Client: What chemical problem does this site on the electron transfer flavoprotein beta subunit from Alphaproteobacteria pose for a 65-residue minibinder?

The target sequence is: MDIIVLIKRVPDPNLPEQLVSISDAGDEIVVHASSQYSINLYDLNAVEAAIGLKETHGGNVTVVTADDASADQYLRRVLAMGADNAIRVDLDKAARSDPFQTAQAIVSAIKQKAIPSLIIAGRQSSDADSGYVPYLVAHGLGIPAISPVVTIKAASDKTINVGKLADATIDEYEISLPAVLLVSNEINKPRTPGLKGVMAAKKATIEVANTTSDGPKASKPKYSPKKGQRSVQSTKFIDGSDEDKAAALLAALDK

The starting binder is: SPYDHLIRVLAKQFKERYPGPTEDFIDEQIYVLRVYLVDNAEELGLTFEEIESFLRDLRAVILAN

This is the structural model for those sequences.
């Protein structure tokens, strides 16, 4: 069973106040870069659901986002959960603010590969934007979207059994594949990546899909590896007091 | 653990910076620290077992009253 999960980064709902300032023009609130975003929480439920289906039925989980290169860290986060592949559809902020352009780019990237058996996304976004993109993707692929999904029971390669939340009940449906499922947070508790997942995600290649690939001009910074090299006698945490070490580790959370 | 004092200092600074953190928020920050420590393990002189022990103990201290 091949599954695509759509994910989106959103402004982090838990930003500390000290990371907020007034712009130089005095007309907007500026959120400082070091911890400004997180993965949309409903999309973490979607990733967990996809990994659970892969564990039961085999196949592949590919995570897709439409964003610029600064989102690669969020793709690595979900690769560390156990997703097999990641695709970033390369879009700047202006393009991805339009749900129609975003959905069209995602649909184009999906069609270049193959339509999966299943697409899973969160039923909504935690930012001010509503979750239109998954519906527009379903429309662009000519497949049904089902929302809100609170249970998934895989049945076969042709159908999937889902539970939808109604007012007083969970109503069960058998859905023909391919389909888009928009999941609610009641469906599961997303796993936090462990050491094995982190190491695997570090080695993974993120595929970049874009429409301007023939330009040799866009030099990505090739790398800026941290060149901290100690003597052959490396033995300890960062030199200094425990207060200095704690501050350095806390600073790593802002990056 | 040889890191017990560092863990207490870091947990205190963490709680000062992030007052009233949820367990899910804590777990996500532990993930970010795991990535940092794995990336820098050789430079810091840490084994992967030491990293996991450190993070487990840190999490426990942050969650304590």
């Amino acid at each position: 069973m091949d599954i695509i999960v759509l994910i989106k980064r959103v402004p982090d709902p838990n930003l500390p106040e000290q990371l907020v300032s007034i712009s130089d023009a005095g007309d907007e609130i500026v959120v400082h870069a070091s911890s400004q975003y997180s993965i949309n929480l409903y999309d973490l439920n979607a990733v967990e659901a996809a990994i659970g289906l892969k564990e039961t039925h085999g196949g592949n989980v590919t995570v897709v986002t439409a964003d610029d290169a600064s989102a690669d860290q969020y793709l690595r986060r979900v690769l560390a959960m156990g997703a097999d592949n990641a695709i970033r559809v390369d879009l700047d902020k202006a393009a991805r603010s339009d749900p129609f352009q975003t959905a069209q780019a995602i649909v184009s990237a999906i069609k270049q590969k193959a339509i999966p058996s299943l697409i899973i996304a969160g039923r909504q976004s935690s930012d001010a934007d509503s979750g239109y993109v998954p519906y527009l993707v379903a429309h662009g692929l000519g497949i049904p979207a089902i929302s809100p999904v609170v249970t998934i029971k895989a049945a076969s390669d042709k159908t999937i059994n889902v539970g939808k939340l109604a007012d007083a009940t969970i109503d069960e449906y058998e859905i023909s594949l391919p389909a888009v499922l928009l999941v609610s947070n009641e469906i599961n508790k997303p796993r936090t990546p462990g050491l094995k997942g982190v190491m695997a995600a570090k080695k993974a290649t993120i595929e970049v899909a874009n429409t301007t690939s023939d330009g040799p001009k866009a030099s990505k910074p090739k790398y800026s590896p941290k060149k901290g090299q100690r003597s052959v006698q490396s033995t300890k945490f960062i030199d200094g007091s425990d207060e200095d070490k704690a501050a350095a580790l806390l600073a790593a959370l802002d990056k | 653990s040889p890191y017990d004092h560092l863990i207490r200092v870091l947990a205190k600074q963490f709680k000062e910076r992030y007052p009233g953190p949820t367990e899910d928020f804590i777990d996500e920050q532990i993930y970010v620290l795991r990535v940092y420590l794995v990336d820098n393990a050789e430079e810091l002189g840490l084994t992967f077992e030491e990293i996991e022990s450190f993070l487990r103990d840190l999490r426990a201290v942050i969650l304590a009253n």

Consultant: The site mixes greasy helical surfaces with charged side chains and exposed backbone. A binder has to cover the hydrophobic patches without stranding polar groups away from water or a partner. All structures here are computed, and every verdict reflects a prediction about the interface rather than a measured affinity. Each variant is compared with the baseline, the best design so far.

Client: What happens on changing the binder's aspartate 39 to glutamate?

Consultant: The variant is predicted to bind far worse. Asp39, in helix 2, forms a salt bridge with target Lys202, and with Glu39 the binder cannot be placed reliably. The charge is unchanged, which suggests that side-chain length matters here.

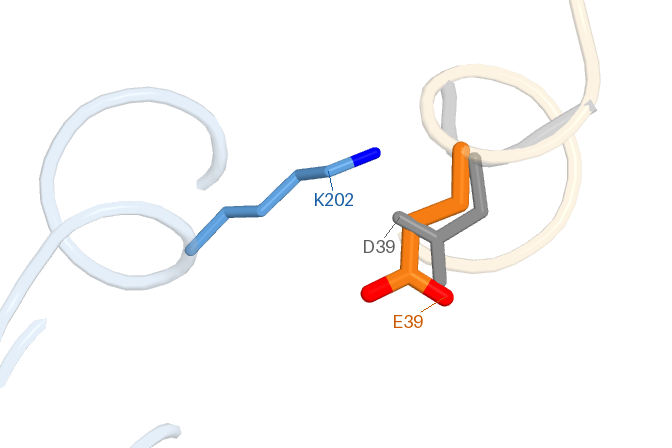
Aspartate 39 to glutamate, overlaid on the baseline pose near target Lys202, with the old side chain gray, the new one orange and target residues blue. In every panel, a dashed line is a polar contact in that particular model; a bond that most other predictions lack is treated as absent in the text.

Client: And glutamine 13 to isoleucine?

Consultant: Predicted binding is about the same, so the baseline stands. In helix 1, Gln13 touches target Ala246 and hydrogen-bonds to the backbone of Ala247. Ile13 meets target Leu250 instead, while binder Val9 loses Ala246 and binder Phe14 loses Leu250. The hydrophobic gain may simply offset the losses.

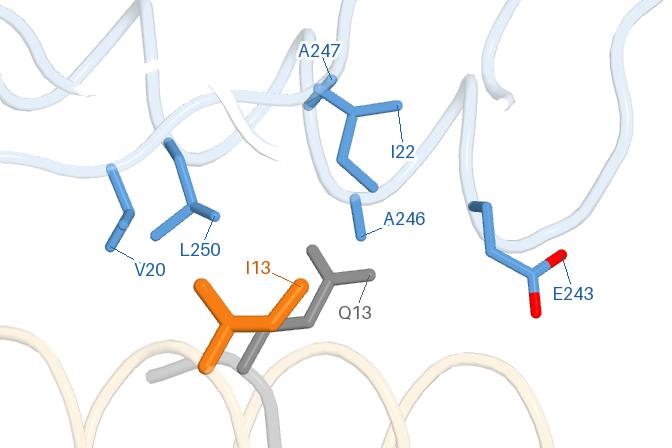
Glutamine 13 to isoleucine, near target Ala246, Ala247 and Leu250.

Client: How about tyrosine 31 to glutamate?

Consultant: Much worse binding is predicted. Tyr31, in helix 2, lies against target Arg77, Pro193 and Val198, whereas the variant has no dependable binding arrangement. A carboxylate might seem suited to the arginine, but it probably cannot replace the ring's broad packing surface.

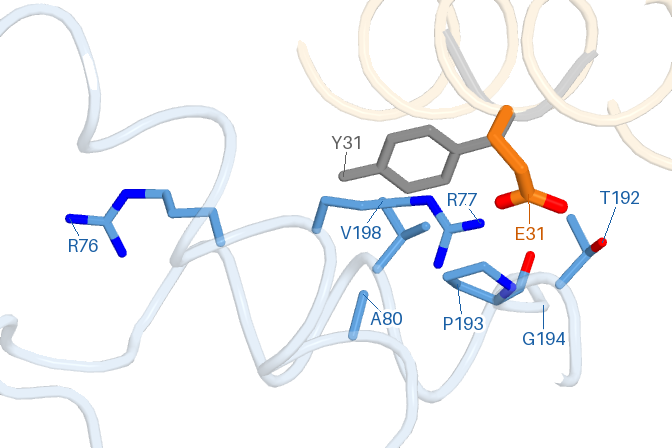
Tyrosine 31 to glutamate, overlaid on the baseline pose near target Arg77, Pro193 and Val198.

Client: What does phenylalanine 54 to isoleucine do?

Consultant: It is predicted to bind worse. Phe54 reaches from helix 3 to target Phe237 and Leu249, but Ile54 keeps no consistent contact. Although still hydrophobic, it is apparently too short.

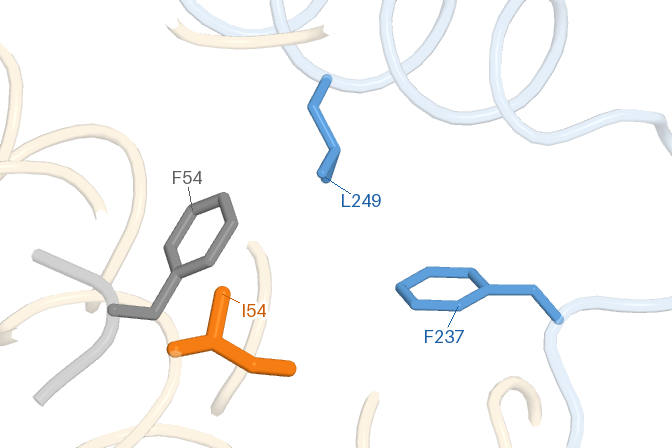
Phenylalanine 54 to isoleucine, beside target Phe237 and Leu249.

Client: And phenylalanine 48 to leucine?

Consultant: The prediction is essentially unchanged, and the replacement is not kept. Either side chain, in helix 3, covers target Leu195 and Met199, so the ring seems dispensable. Elsewhere, binder Arg34 gains contact with Leu195, while binder Arg17, Tyr18 and Glu28 lose some packing.

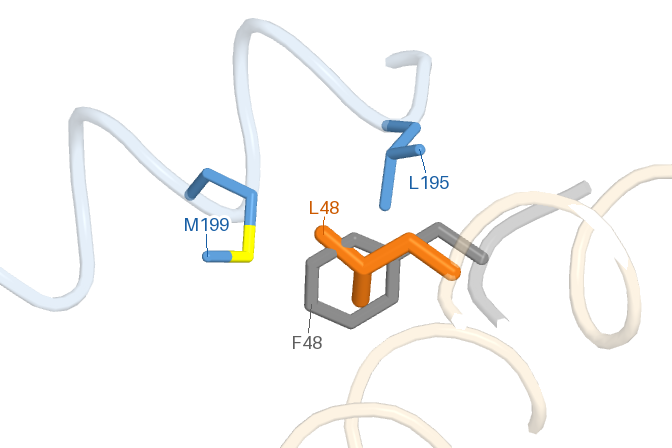
Phenylalanine 48 to leucine, beside target Leu195 and Met199.

Client: What about leucine 33 to valine together with aspartate 39 to glutamate?

Consultant: This pair is predicted to bind far worse. In the baseline's helix 2, Leu33 rests against target Leu249 and Leu253, and Asp39 pairs with target Lys202. The variant yields no trustworthy placement. Glu39 does that alone, so the effect of Val33 remains unknown.

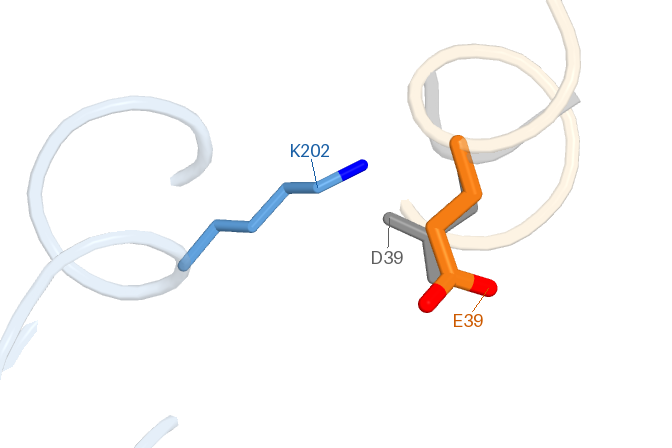
Aspartate 39 to glutamate, overlaid on the baseline pose near target Lys202.

Client: How does aspartate 24 to tyrosine fare?

Consultant: It is predicted to bind better and becomes the baseline. Asp24, in helix 2, only grazes target Lys189, whereas Tyr24 settles against target Leu41 and Leu44. The ring probably helps by covering a hydrophobic patch that a short carboxylate cannot use.

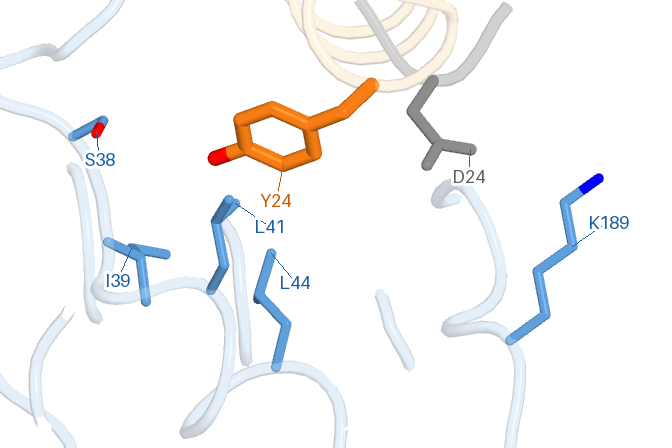
Aspartate 24 to tyrosine, near target Ile39, Leu41, Leu44 and Lys189.

Client: And histidine 5 to arginine?

Consultant: The prediction is for worse binding. His5, in helix 1, both touches and hydrogen-bonds to target Asp242. Arg5 makes a salt bridge there, but binder Leu6 loses its backbone hydrogen bond to that aspartate, and binder Val9 trades target Ala246 for Asp242. The charge pair may come at the expense of the helix's close fit.

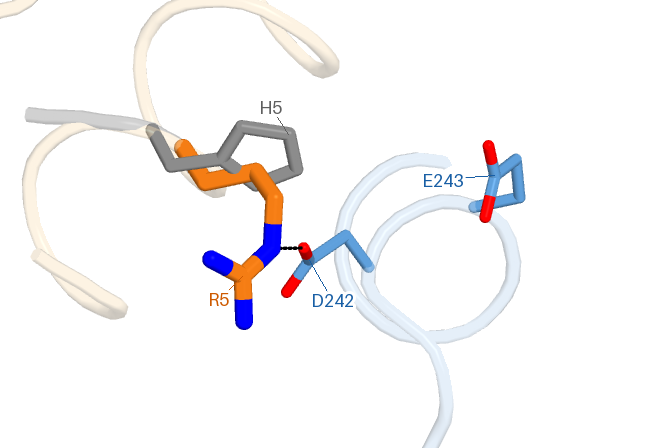
Histidine 5 to arginine, beside target Asp242 and Glu243.

Client: What comes of glutamine 29 to leucine?

Consultant: That variant is predicted to bind far worse. Gln29, in helix 2, sits against target Leu253, and with Leu29 the binder's position becomes uncertain. Leucine looks like a reasonable neighbor for another leucine, so the contacts do not explain this.

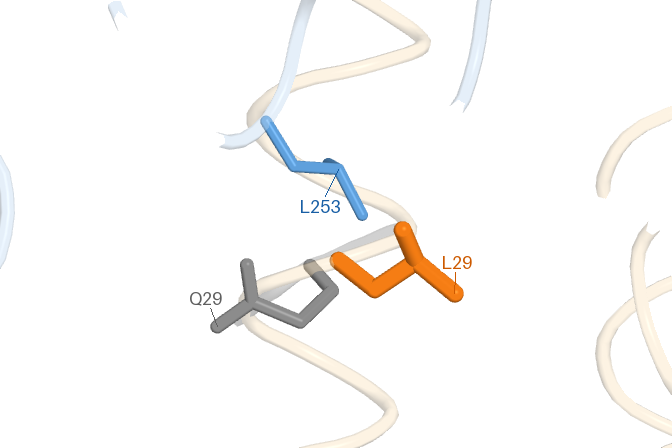
Glutamine 29 to leucine, overlaid on the baseline pose near target Leu253.

Client: And arginine 17 to glycine?

Consultant: Binding is predicted to be worse. Arg17, in helix 1, forms a salt bridge with target Asp254, touches Gln18 and Leu250, and makes a backbone hydrogen bond to Gln18. Gly17 holds none of these, and the binder shifts: its Phe25 gains target Leu15 and Pro16, while its Leu6, Gln29 and Leu44 lose interactions. Glycine's flexibility may also loosen the helix.

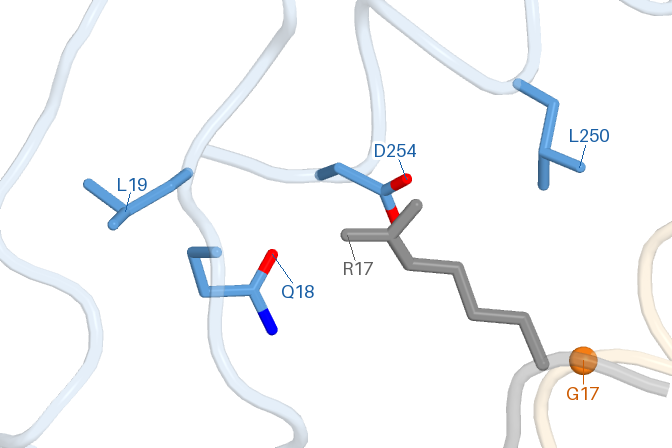
Arginine 17 to glycine, near target Gln18, Leu250 and Asp254.

Client: What about leucine 37 to alanine with glutamate 52 to lysine?

Consultant: Together they are predicted to bind far worse, with no reliable docking. Leu37, in helix 2, just brushes target Leu249, and Glu52, in helix 3, leans on target Leu195. Lost bulk or reversed charge could be responsible, but neither replacement appears alone.

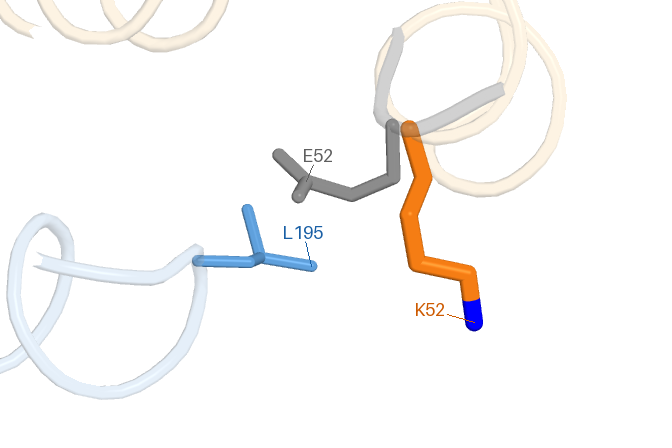
Glutamate 52 to lysine, overlaid on the baseline pose near target Leu195.

Client: And leucine 6 to phenylalanine with phenylalanine 48 to aspartate?

Consultant: Worse binding is predicted. In helix 1, Phe6 retains leucine's contacts with target Asp242, Lys245 and Ala246, but loses Phe237 and the backbone hydrogen bond to Asp242. Binder Val9 and Gln13 adjust their contacts nearby. Binder Asp48 keeps target Leu195 but gives up Met199. Either replacement could account for the decline.

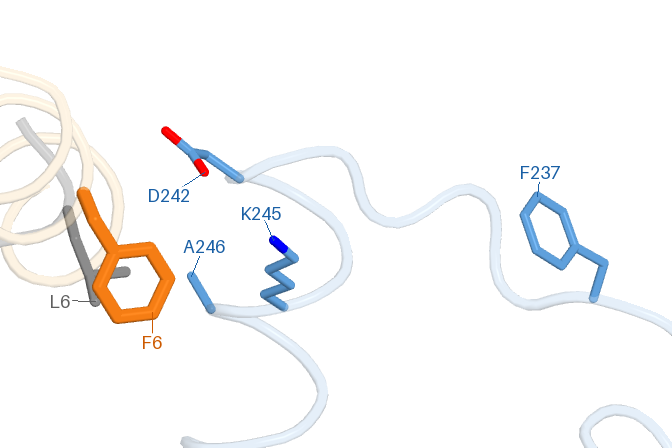
Leucine 6 to phenylalanine, near target Phe237, Asp242, Lys245 and Ala246.

Client: How does tyrosine 31 to leucine compare?

Consultant: It is predicted to bind far worse. Without the ring against target Arg77, Pro193 and Val198, no convincing complex emerges. Since glutamate fares similarly, this position probably needs tyrosine's size and shape, beyond mere hydrophobicity.

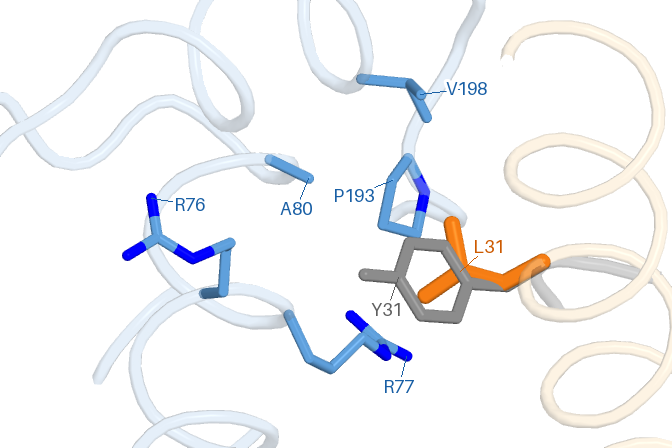
Tyrosine 31 to leucine, overlaid on the baseline pose near target Arg77, Pro193 and Val198.

Client: What about leucine 44 to phenylalanine with phenylalanine 48 to glutamate?

Consultant: The variant is predicted to bind better, and both replacements join Tyr24 in the baseline. Leu44, in helix 2, touches target Phe237, and Phe44 extends that contact to Ile238. Binder Glu48 still meets target Leu195 and Met199, presumably through its methylene groups, while binder Tyr18 loses target Pro16. Broader aromatic packing is a plausible benefit, but the credit cannot be divided.

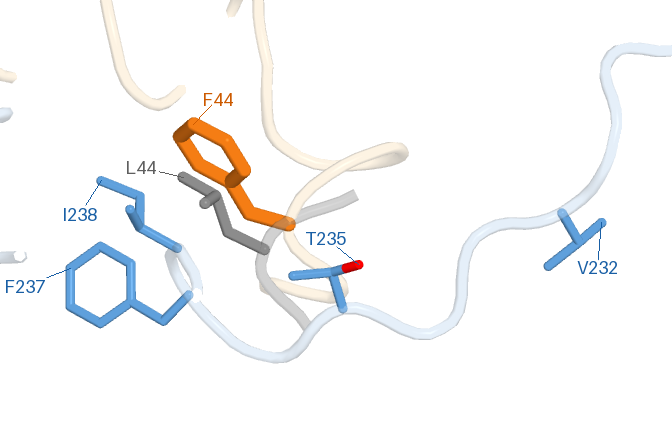
Leucine 44 to phenylalanine, near target Phe237 and Ile238.

Client: And glutamate 43 to asparagine with phenylalanine 54 to proline?

Consultant: This combination is predicted to bind worse. Glu43, in helix 2, only skims target Thr235, and Asn43 is similarly peripheral near Ser234, Thr235 and Lys236. Binder Pro54 loses the ring's contacts with target Phe237 and Leu249 and may distort helix 3. That echoes the isoleucine variant, though Asn43 could contribute.

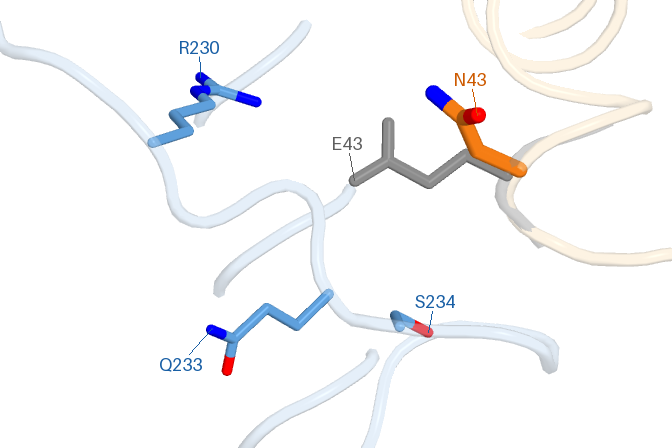
Glutamate 43 to asparagine, near target Arg230, Gln233 and Ser234.

Client: What does arginine 34 to leucine do?

Consultant: Better binding is predicted, so it enters the baseline. Leu34, in helix 2, gives up arginine's hydrogen bond to the backbone of target Pro193 but stays against Gly194, Leu195 and Val198. Binder Tyr31 gains a hydrogen bond to the backbone of target Arg77, and binder Leu37 and Val38 gain packing against target Leu249 and Met199, respectively. Binder Phe44 loses target Phe237, and binder Glu48 loses target Leu195. A compact hydrophobic side chain may let the helix seat better overall.

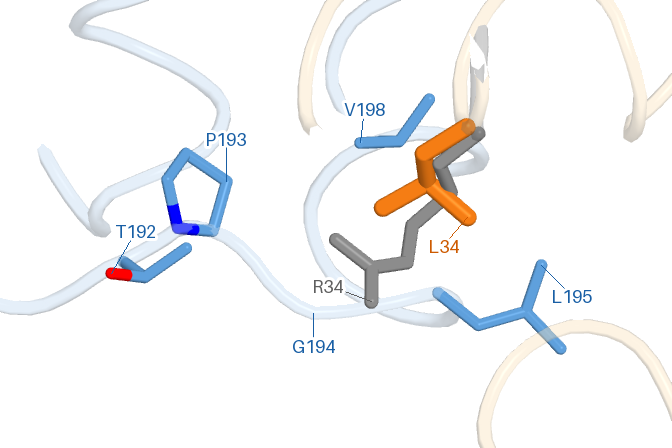
Arginine 34 to leucine, near target Pro193, Gly194, Leu195 and Val198.

Client: Which design comes out best overall?

Consultant: The one carrying Tyr24, Leu34, Phe44 and Glu48. It is predicted to bind far better than the start, with a confidently modelled interface.

Its sequence is: SPYDHLIRVLAKQFKERYPGPTEYFIDEQIYVLLVYLVDNAEEFGLTEEEIESFLRDLRAVILAN

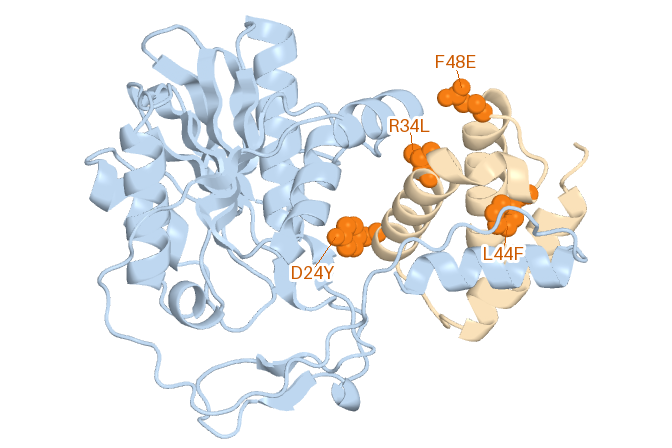
The whole final complex, with the target pale blue, the binder pale orange and side chains that differ from the start as orange spheres.

Client: So what does this target want from a binder?

Consultant: The predictions favor broad hydrophobic coverage, much of it from helix 2. That means tyrosine at 24 against target Leu41 and Leu44, tyrosine at 31 against target Arg77, Pro193 and Val198, and leucine at 34 beside target Leu195. Binder Leu10, Phe14, Leu33, Tyr36 and Phe54 cover the target's Leu249, Leu250 and Leu253, with position 54 apparently needing a ring's reach. Binder Phe44 and Glu48 are favored as a pair, and position 48 also tolerates leucine in the starting design.

Around this packing, the predictions favor well-fitted polar partners: binder His5 and the Leu6 backbone for target Asp242, binder Arg17 for target Asp254, and binder Asp39 for target Lys202. They argue against lengthening the side chain at 5 or 39, removing the ring at 31 or 54, and placing glycine at 17 or leucine at 29. Keeping a charge or adding a salt bridge does not by itself preserve predicted binding; the side chain also seems to need the length and shape that its spot allows.